# Mutating a nanobody against myelin P2 protein

The nanobody covers a patch of myelin P2 protein made up of a helical stretch, nearby strands and adjoining loops. None of these binders has been made or assayed, so all structures and outcomes are computed predictions.

Target sequence: MSNKFLGTWKLTSSENFDEYMKALGVGLGTRSLGNLAGPTVIISKSGDVITIRTESGFKNTEISFKLGQEFEETTADNRKTKSTVTLAGGKLNQVQKWNGNETTIKRELVDGKMVVECSMASVVCTRIYEQV

Starting nanobody: EVQLVESGGGLVQPGGSLRLSCAASGFTISSYIMSWVRQAPGKGLEWIGRIDEGGSTYFNPSLQSLVTISRDNSKNTLYLQMNSLRAEDTATYYCARADNKGRLRVYWGQGTTVTVSS

Predicted complex (target, then binder):
Amino acid sequence: MSNKFLGTWKLTSSENFDEYMKALGVGLGTRSLGNLAGPTVIISKSGDVITIRTESGFKNTEISFKLGQEFEETTADNRKTKSTVTLAGGKLNQVQKWNGNETTIKRELVDGKMVVECSMASVVCTRIYEQV
Amino acid sequence: EVQLVESGGGLVQPGGSLRLSCAASGFTISSYIMSWVRQAPGKGLEWIGRIDEGGSTYFNPSLQSLVTISRDNSKNTLYLQMNSLRAEDTATYYCARADNKGRLRVYWGQGTTVTVSS
Repeated sequence: MSNKFLGTWKLTSSENFDEYMKALGVGLGTRSLGNLAGPTVIISKSGDVITIRTESGFKNTEISFKLGQEFEETTADNRKTKSTVTLAGGKLNQVQKWNGNETTIKRELVDGKMVVECSMASVVCTRIYEQV
Repeated sequence: EVQLVESGGGLVQPGGSLRLSCAASGFTISSYIMSWVRQAPGKGLEWIGRIDEGGSTYFNPSLQSLVTISRDNSKNTLYLQMNSLRAEDTATYYCARADNKGRLRVYWGQGTTVTVSS
């Protein structure tokens, strides 16, 4: 994994996040808090285990994984998913699968910022983080 | 220059009622979705409800029988009316301006504290 993903990242731009959460089946109350949050994401590595921690005033989550190895994840919106994270083309690609559904979360470094693209069905959300 | 200032908190007995105010400056509240959110001591944030630009209100289902949201556009002020208050309603109450288009400029007030105690 490129070490450029490691560090502490603060959300500075968010586009289409409400529609993405709606496509995931997230209820109005949880979406409303999600749209008001400005999370900090902390990406770290110990050996071949990568940890992504998301801290917000709403809900904190943490995942730990090895690239290419499926793991169980309980998401901030309480989905229990089978998830896999891979590194391809400089992008950190996460797939979450649950109940016959699938969503992807792709992380890429562009001009020193972490650009996160979340996709569900035809809905695409873009969230940009800057290093702190 | 956008500011939100909550007021009207204080000590209230169980079963009582309280109206909180949120004075807005630097923008027109009727042009935005406005929300009320609370945080009990040691707990996460809980969404209470919102009022849309057209005046439609939506509420957290667990609170909807206890709260109403209104605004006075001439005073640029948002209100939260709370009734039948219980000890679990003890919290800091915030108003917030949200952007449903997923943009960044979410503004929060400093909060006003409500304590429900015998």

Numbering runs sequentially along each chain and follows no antibody scheme. Residues belong to the binder unless labelled as the target's. Each candidate is built from, and compared with, the parent sequence, meaning the best design so far.

1. Q: Could you say whether R103D with L104W is favourable for binding? A: No, it is predicted to be unfavourable. In the parent's CDR3, R103 grazes target S14 and L104 rests on target S13. The candidate has no reliable pose, so the charge reversal and the added bulk cannot be judged separately. Neither is kept.

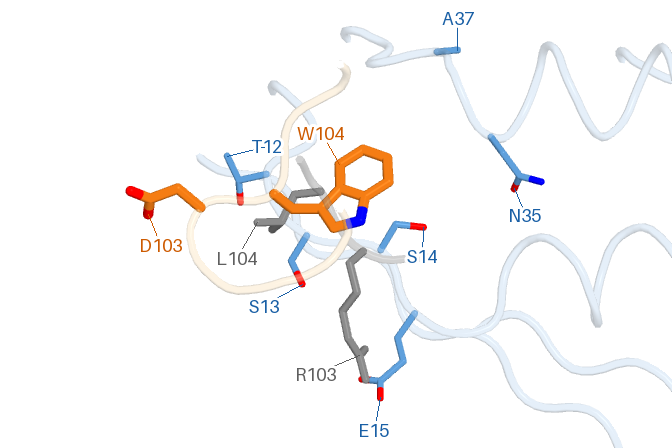
R103D and L104W overlaid on the parent's pose near target T12 to E15, with old side chains gray, new ones orange and target residues blue. The close-ups each come from a single predicted structure, whose polar contacts are dashed; some don't hold up in repeat predictions, and the text doesn't count them.

2. Q: Is S35P likely to hurt the interaction? A: Yes, it is expected to hurt, and the parent stands. S35 in CDR1 lies against target L36, whereas the candidate cannot be placed with confidence. Proline lacks a backbone NH and may disturb the strand here.

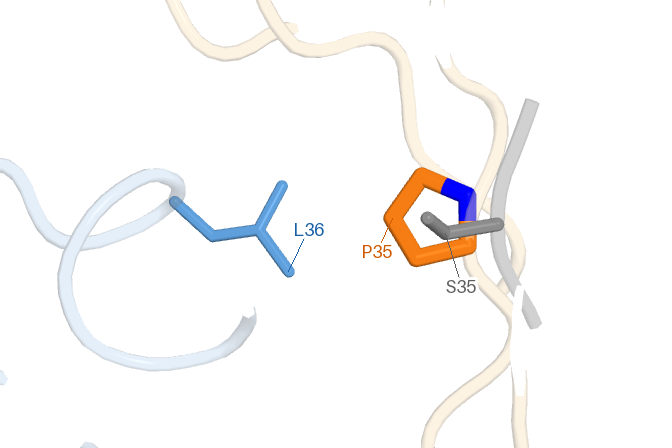
S35P beside target L36.

3. Q: Does Y58E make the binder stickier? A: Yes, it is modelled as stickier, and E58 joins the parent sequence. Y58 in CDR2 has no lasting contact, while E58 settles against target L28. Glutamate's methylene groups may fit beside the leucine more easily than a ring does.

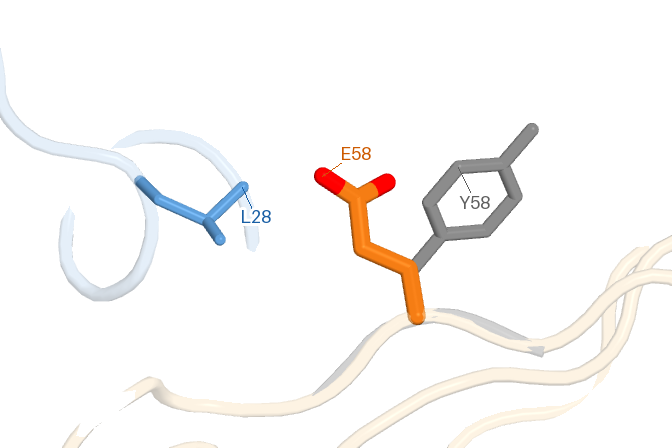
Y58E beside target L28, with the old binder overlaid on the new pose.

4. Q: Is R97K with L104F a favourable change? A: Yes, the predicted gain is large, and both are carried forward. Position 97 in CDR3 has no stable contact either way. L104 only brushes target L11 and T12, but F104 lies across target L11, T12, S13, S14 and A37, with a backbone-to-backbone hydrogen bond to target T12. The ring plausibly seats the loop along this strand, although its effect is not isolated here.

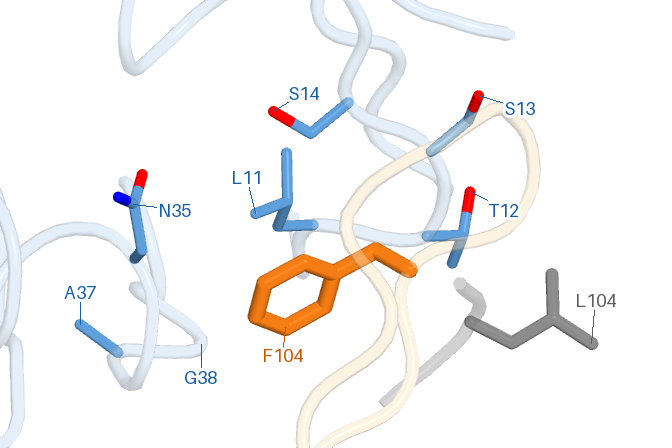
L104F among target L11 to S14, N35, A37 and G38.

5. Q: Could you tell me whether E58K with A98I is likely to hurt? A: Yes, predicted binding suffers greatly, and both are dropped. K58 gives up the contact with target L28. In CDR3, A98 skims target N35 and L36, while I98 presses on the latter. The lost contact or crowding by isoleucine could be responsible.

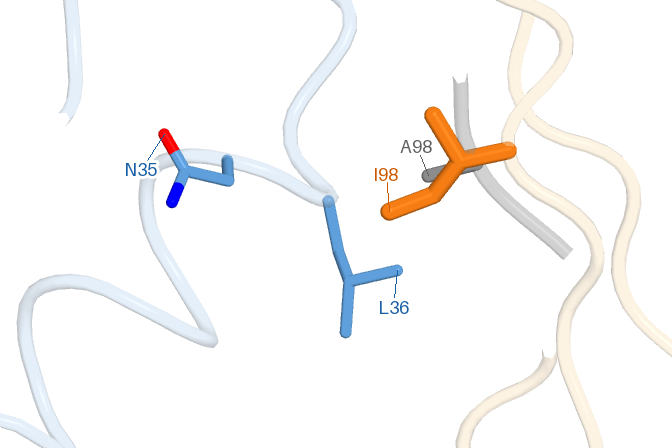
A98I beside target N35 and L36.

6. Q: Do G102Y and F104I make the binder stickier? A: No, it is computed to be much less sticky, so the parent stays. Y102 in CDR3 gains contact with target E15, and R50 gains a hydrogen bond to target S32. I104 still covers target L11 to S14 but loses target A37 and the backbone bond to target T12. Those losses, or the loss of glycine's flexibility, may outweigh the gains.

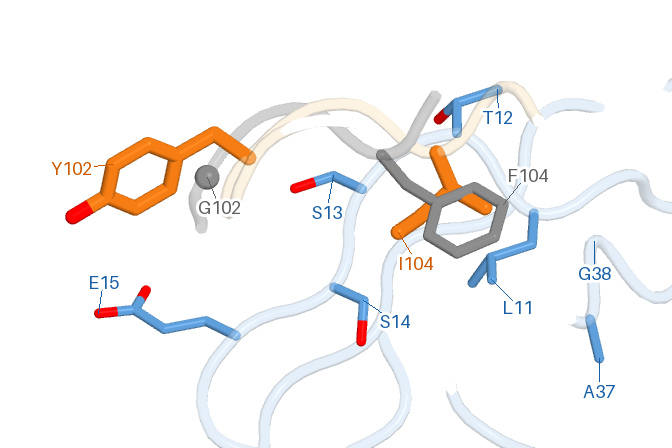
G102Y and F104I near target L11 to E15, A37 and G38.

7. Q: Would K101H with G102H favour binding? A: No, the prediction is unfavourable, and neither is retained. Neither original CDR3 residue holds a contact. H101 lightly meets target S14 and E15, and H102 grazes target T12. Such marginal contacts may not repay the cost of replacing a loop glycine.

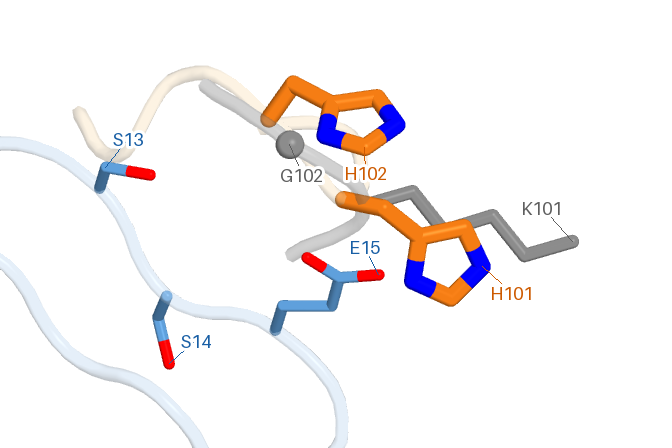
K101H and G102H near target S13, S14 and E15.

8. Q: Are S35P and A98L likely to harm the interaction? A: Yes, severe harm is predicted, and both are discarded. S35 and A98 only brush target L36, whereas both replacements sit against it. Closer contact does not explain the decline, though backbone strain or crowding might.

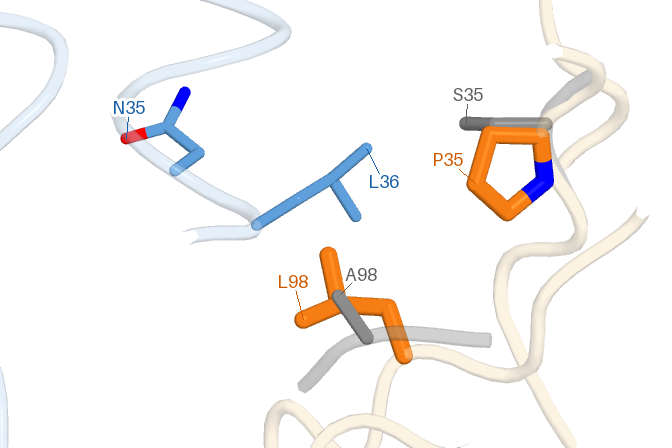
S35P and A98L beside target N35 and L36.

9. Q: Does F59G with K101P give a stickier binder? A: No, it is modelled as far less sticky, leaving the parent unchanged. Position 59 in CDR2 still grazes target L28, and position 101 still has no steady partner. The contacts offer no explanation, but glycine and proline could each alter loop shape.

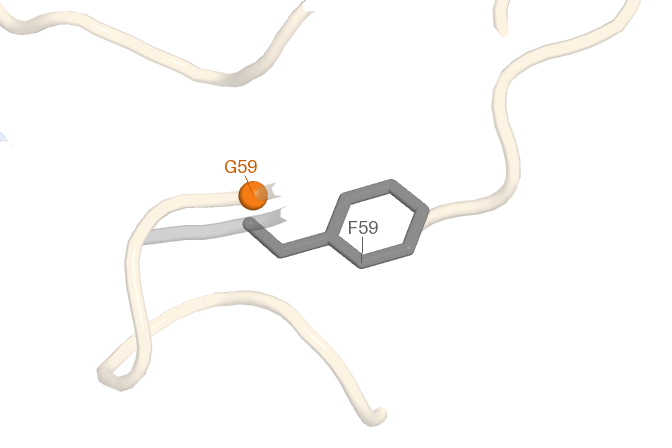
F59G, with no target residue near enough to draw.

10. Q: Could you say whether M34I with N100K is favourable? A: Yes, it is predicted to be favourable, and both enter the parent sequence. Before and after, position 34 in CDR1 lacks a stable contact and position 100 in CDR3 skims target S14. These contacts leave the gain unexplained.

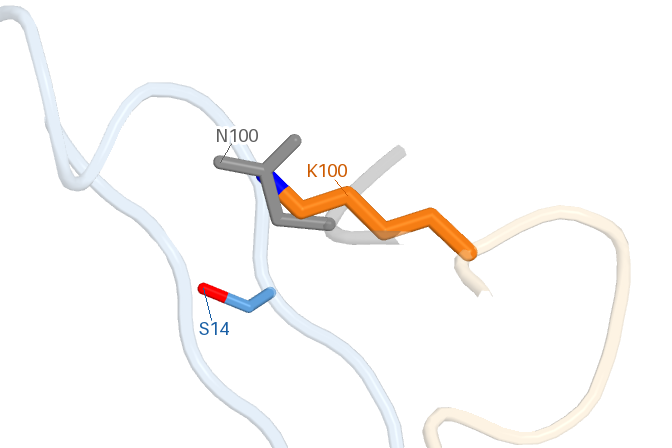
N100K near target S14, with the old binder overlaid on the new pose.

11. Q: Is R103G with V106A likely to hurt? A: Yes, a large loss is expected, and neither is kept. G103 trades arginine's packing against target T12 and salt bridge to target E130 for a backbone bond to target T12. V106 in CDR3 covers target L36, A37 and G38, while alanine scarcely reaches the leucine. F104 picks up target G38, but framework W108 loses its hydrogen bond to the backbone of target L36. Shortening both side chains probably leaves CDR3 poorly supported.

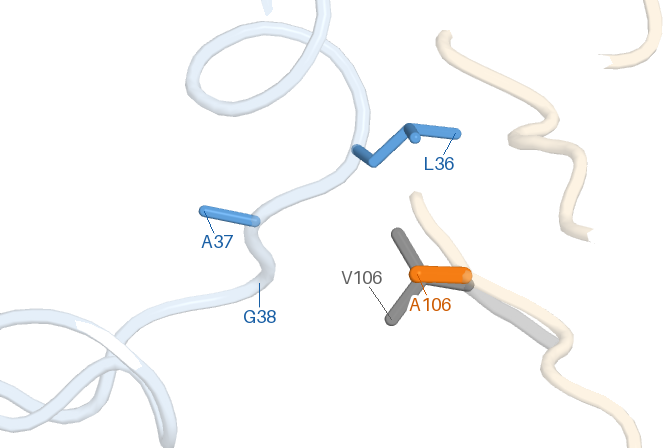
V106A beside target L36, A37 and G38.

12. Q: Does F104N make the binder stickier? A: No, it is predicted to be far less sticky, so F104 stays. Asparagine loses the contacts with target L11, T12 and S14, including the backbone bond. R103's packing and salt bridge vanish too, as does W108's hydrogen bond. This single mutation suggests that the large nonpolar ring also holds its neighbours in place.

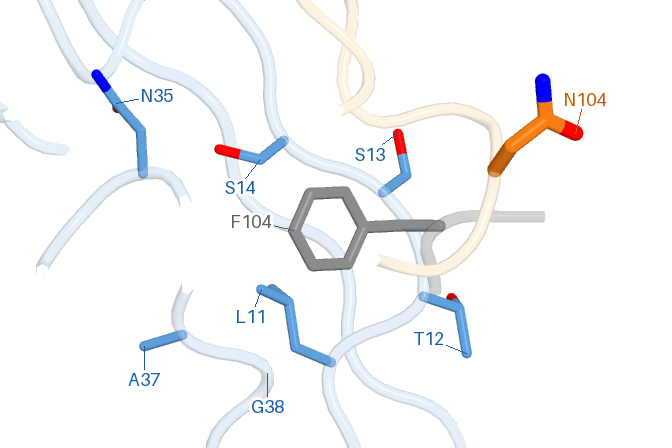
F104N near target L11 to S14, N35, A37 and G38.

13. Q: Is G54S with R103E favourable for binding? A: No, it is computed to be strongly unfavourable, and both are dropped. Position 54 in CDR2 has no lasting contact either way. E103 only grazes target T12 and loses the salt bridge to target E130, which probably repels it. V106 also releases target A37, and W108 loses its hydrogen bond.

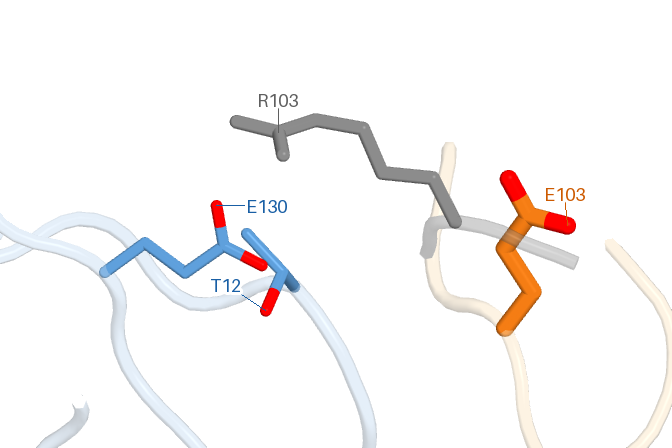
R103E near target T12 and E130.

14. Q: Could you tell me whether K97R with R103E is likely to hurt? A: Yes, it is predicted to hurt, and the parent stands. R97 loses lysine's light touch on target L36, and E103 again forfeits the salt bridge. A98 gains packing against target L36, and F104 exchanges target S14 for target G38, while V106 and W108 suffer the same losses as in the previous candidate. The repetition implicates R103E, though it is never tried alone.

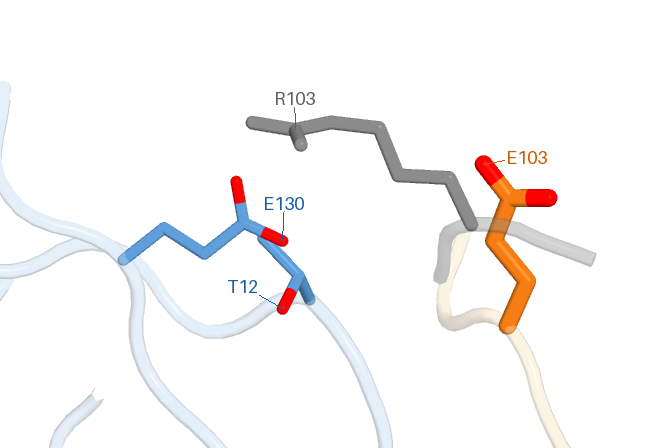
R103E beside target T12 and E130.

15. Q: Does F59Y make the binder stickier? A: No, it is modelled as about equally sticky, and F59 remains. Either ring just brushes target L28, so the added hydroxyl appears to matter little.

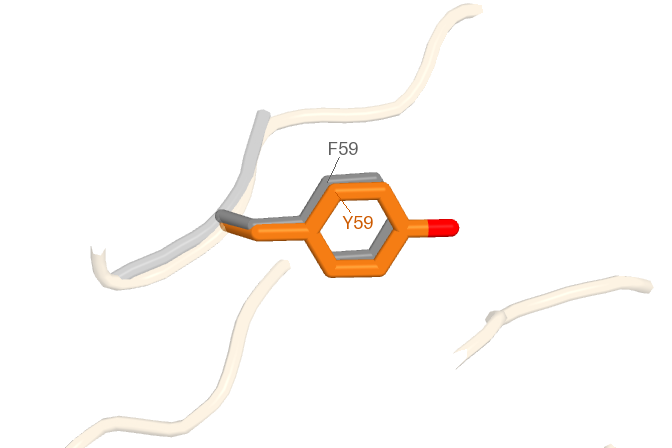
F59Y, with no target residue close enough to show.

16. Q: Would R50H with A96F favour binding? A: No, the prediction is strongly unfavourable, and neither is adopted. R50 in CDR2 skims target S32, and A96 in CDR3 nestles against target L36. The candidate has no dependable pose. Phenylalanine may be too large for alanine's space, but R50H could contribute.

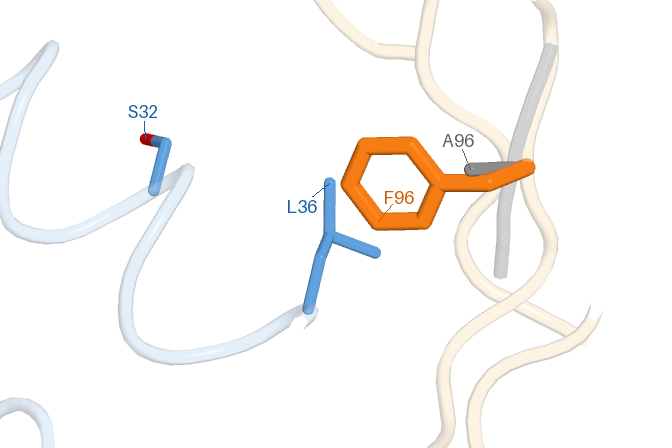
A96F overlaid on the parent's pose near target S32 and L36.

The best design overall is candidate 10, which carries M34I, Y58E, R97K, N100K and L104F. It has a confidently modelled interface and is predicted to bind far better than the starting nanobody.

Final sequence: EVQLVESGGGLVQPGGSLRLSCAASGFTISSYIISWVRQAPGKGLEWIGRIDEGGSTEFNPSLQSLVTISRDNSKNTLYLQMNSLRAEDTATYYCAKADKKGRFRVYWGQGTTVTVSS

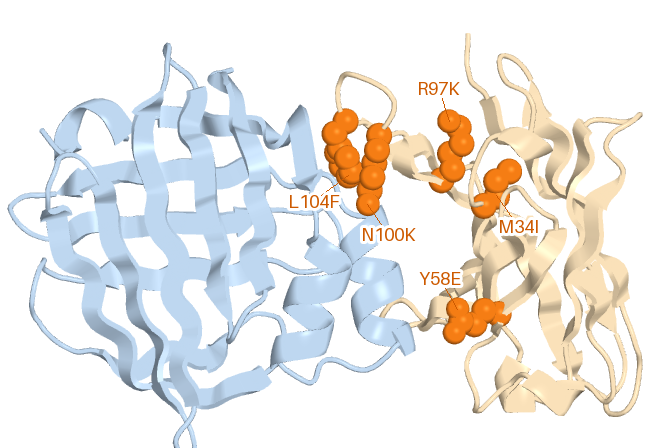
The final complex, with the target pale blue, the binder pale orange and side chains that differ from the start as orange spheres.

Against this target, the predictions favour nonpolar cover for the helical surface. Framework V37, L45 and W47 meet target L33, with W47 extending to target L28, G29 and S32. A96, V106 and W108 gather around target L36, and W108 bonds to its backbone. At position 58, glutamate is preferred to tyrosine beside target L28.

Along the strands, the predictions favour phenylalanine at 104, with its backbone bonded to target T12, and a positive arginine at 103 to pair with target E130. They argue against a small polar residue at 104. On the less certain evidence of paired mutations, they also disfavour acids at 103, alanine at 106, lysine at 58, proline at 35, extra bulk at 96 or 98, and replacing G102.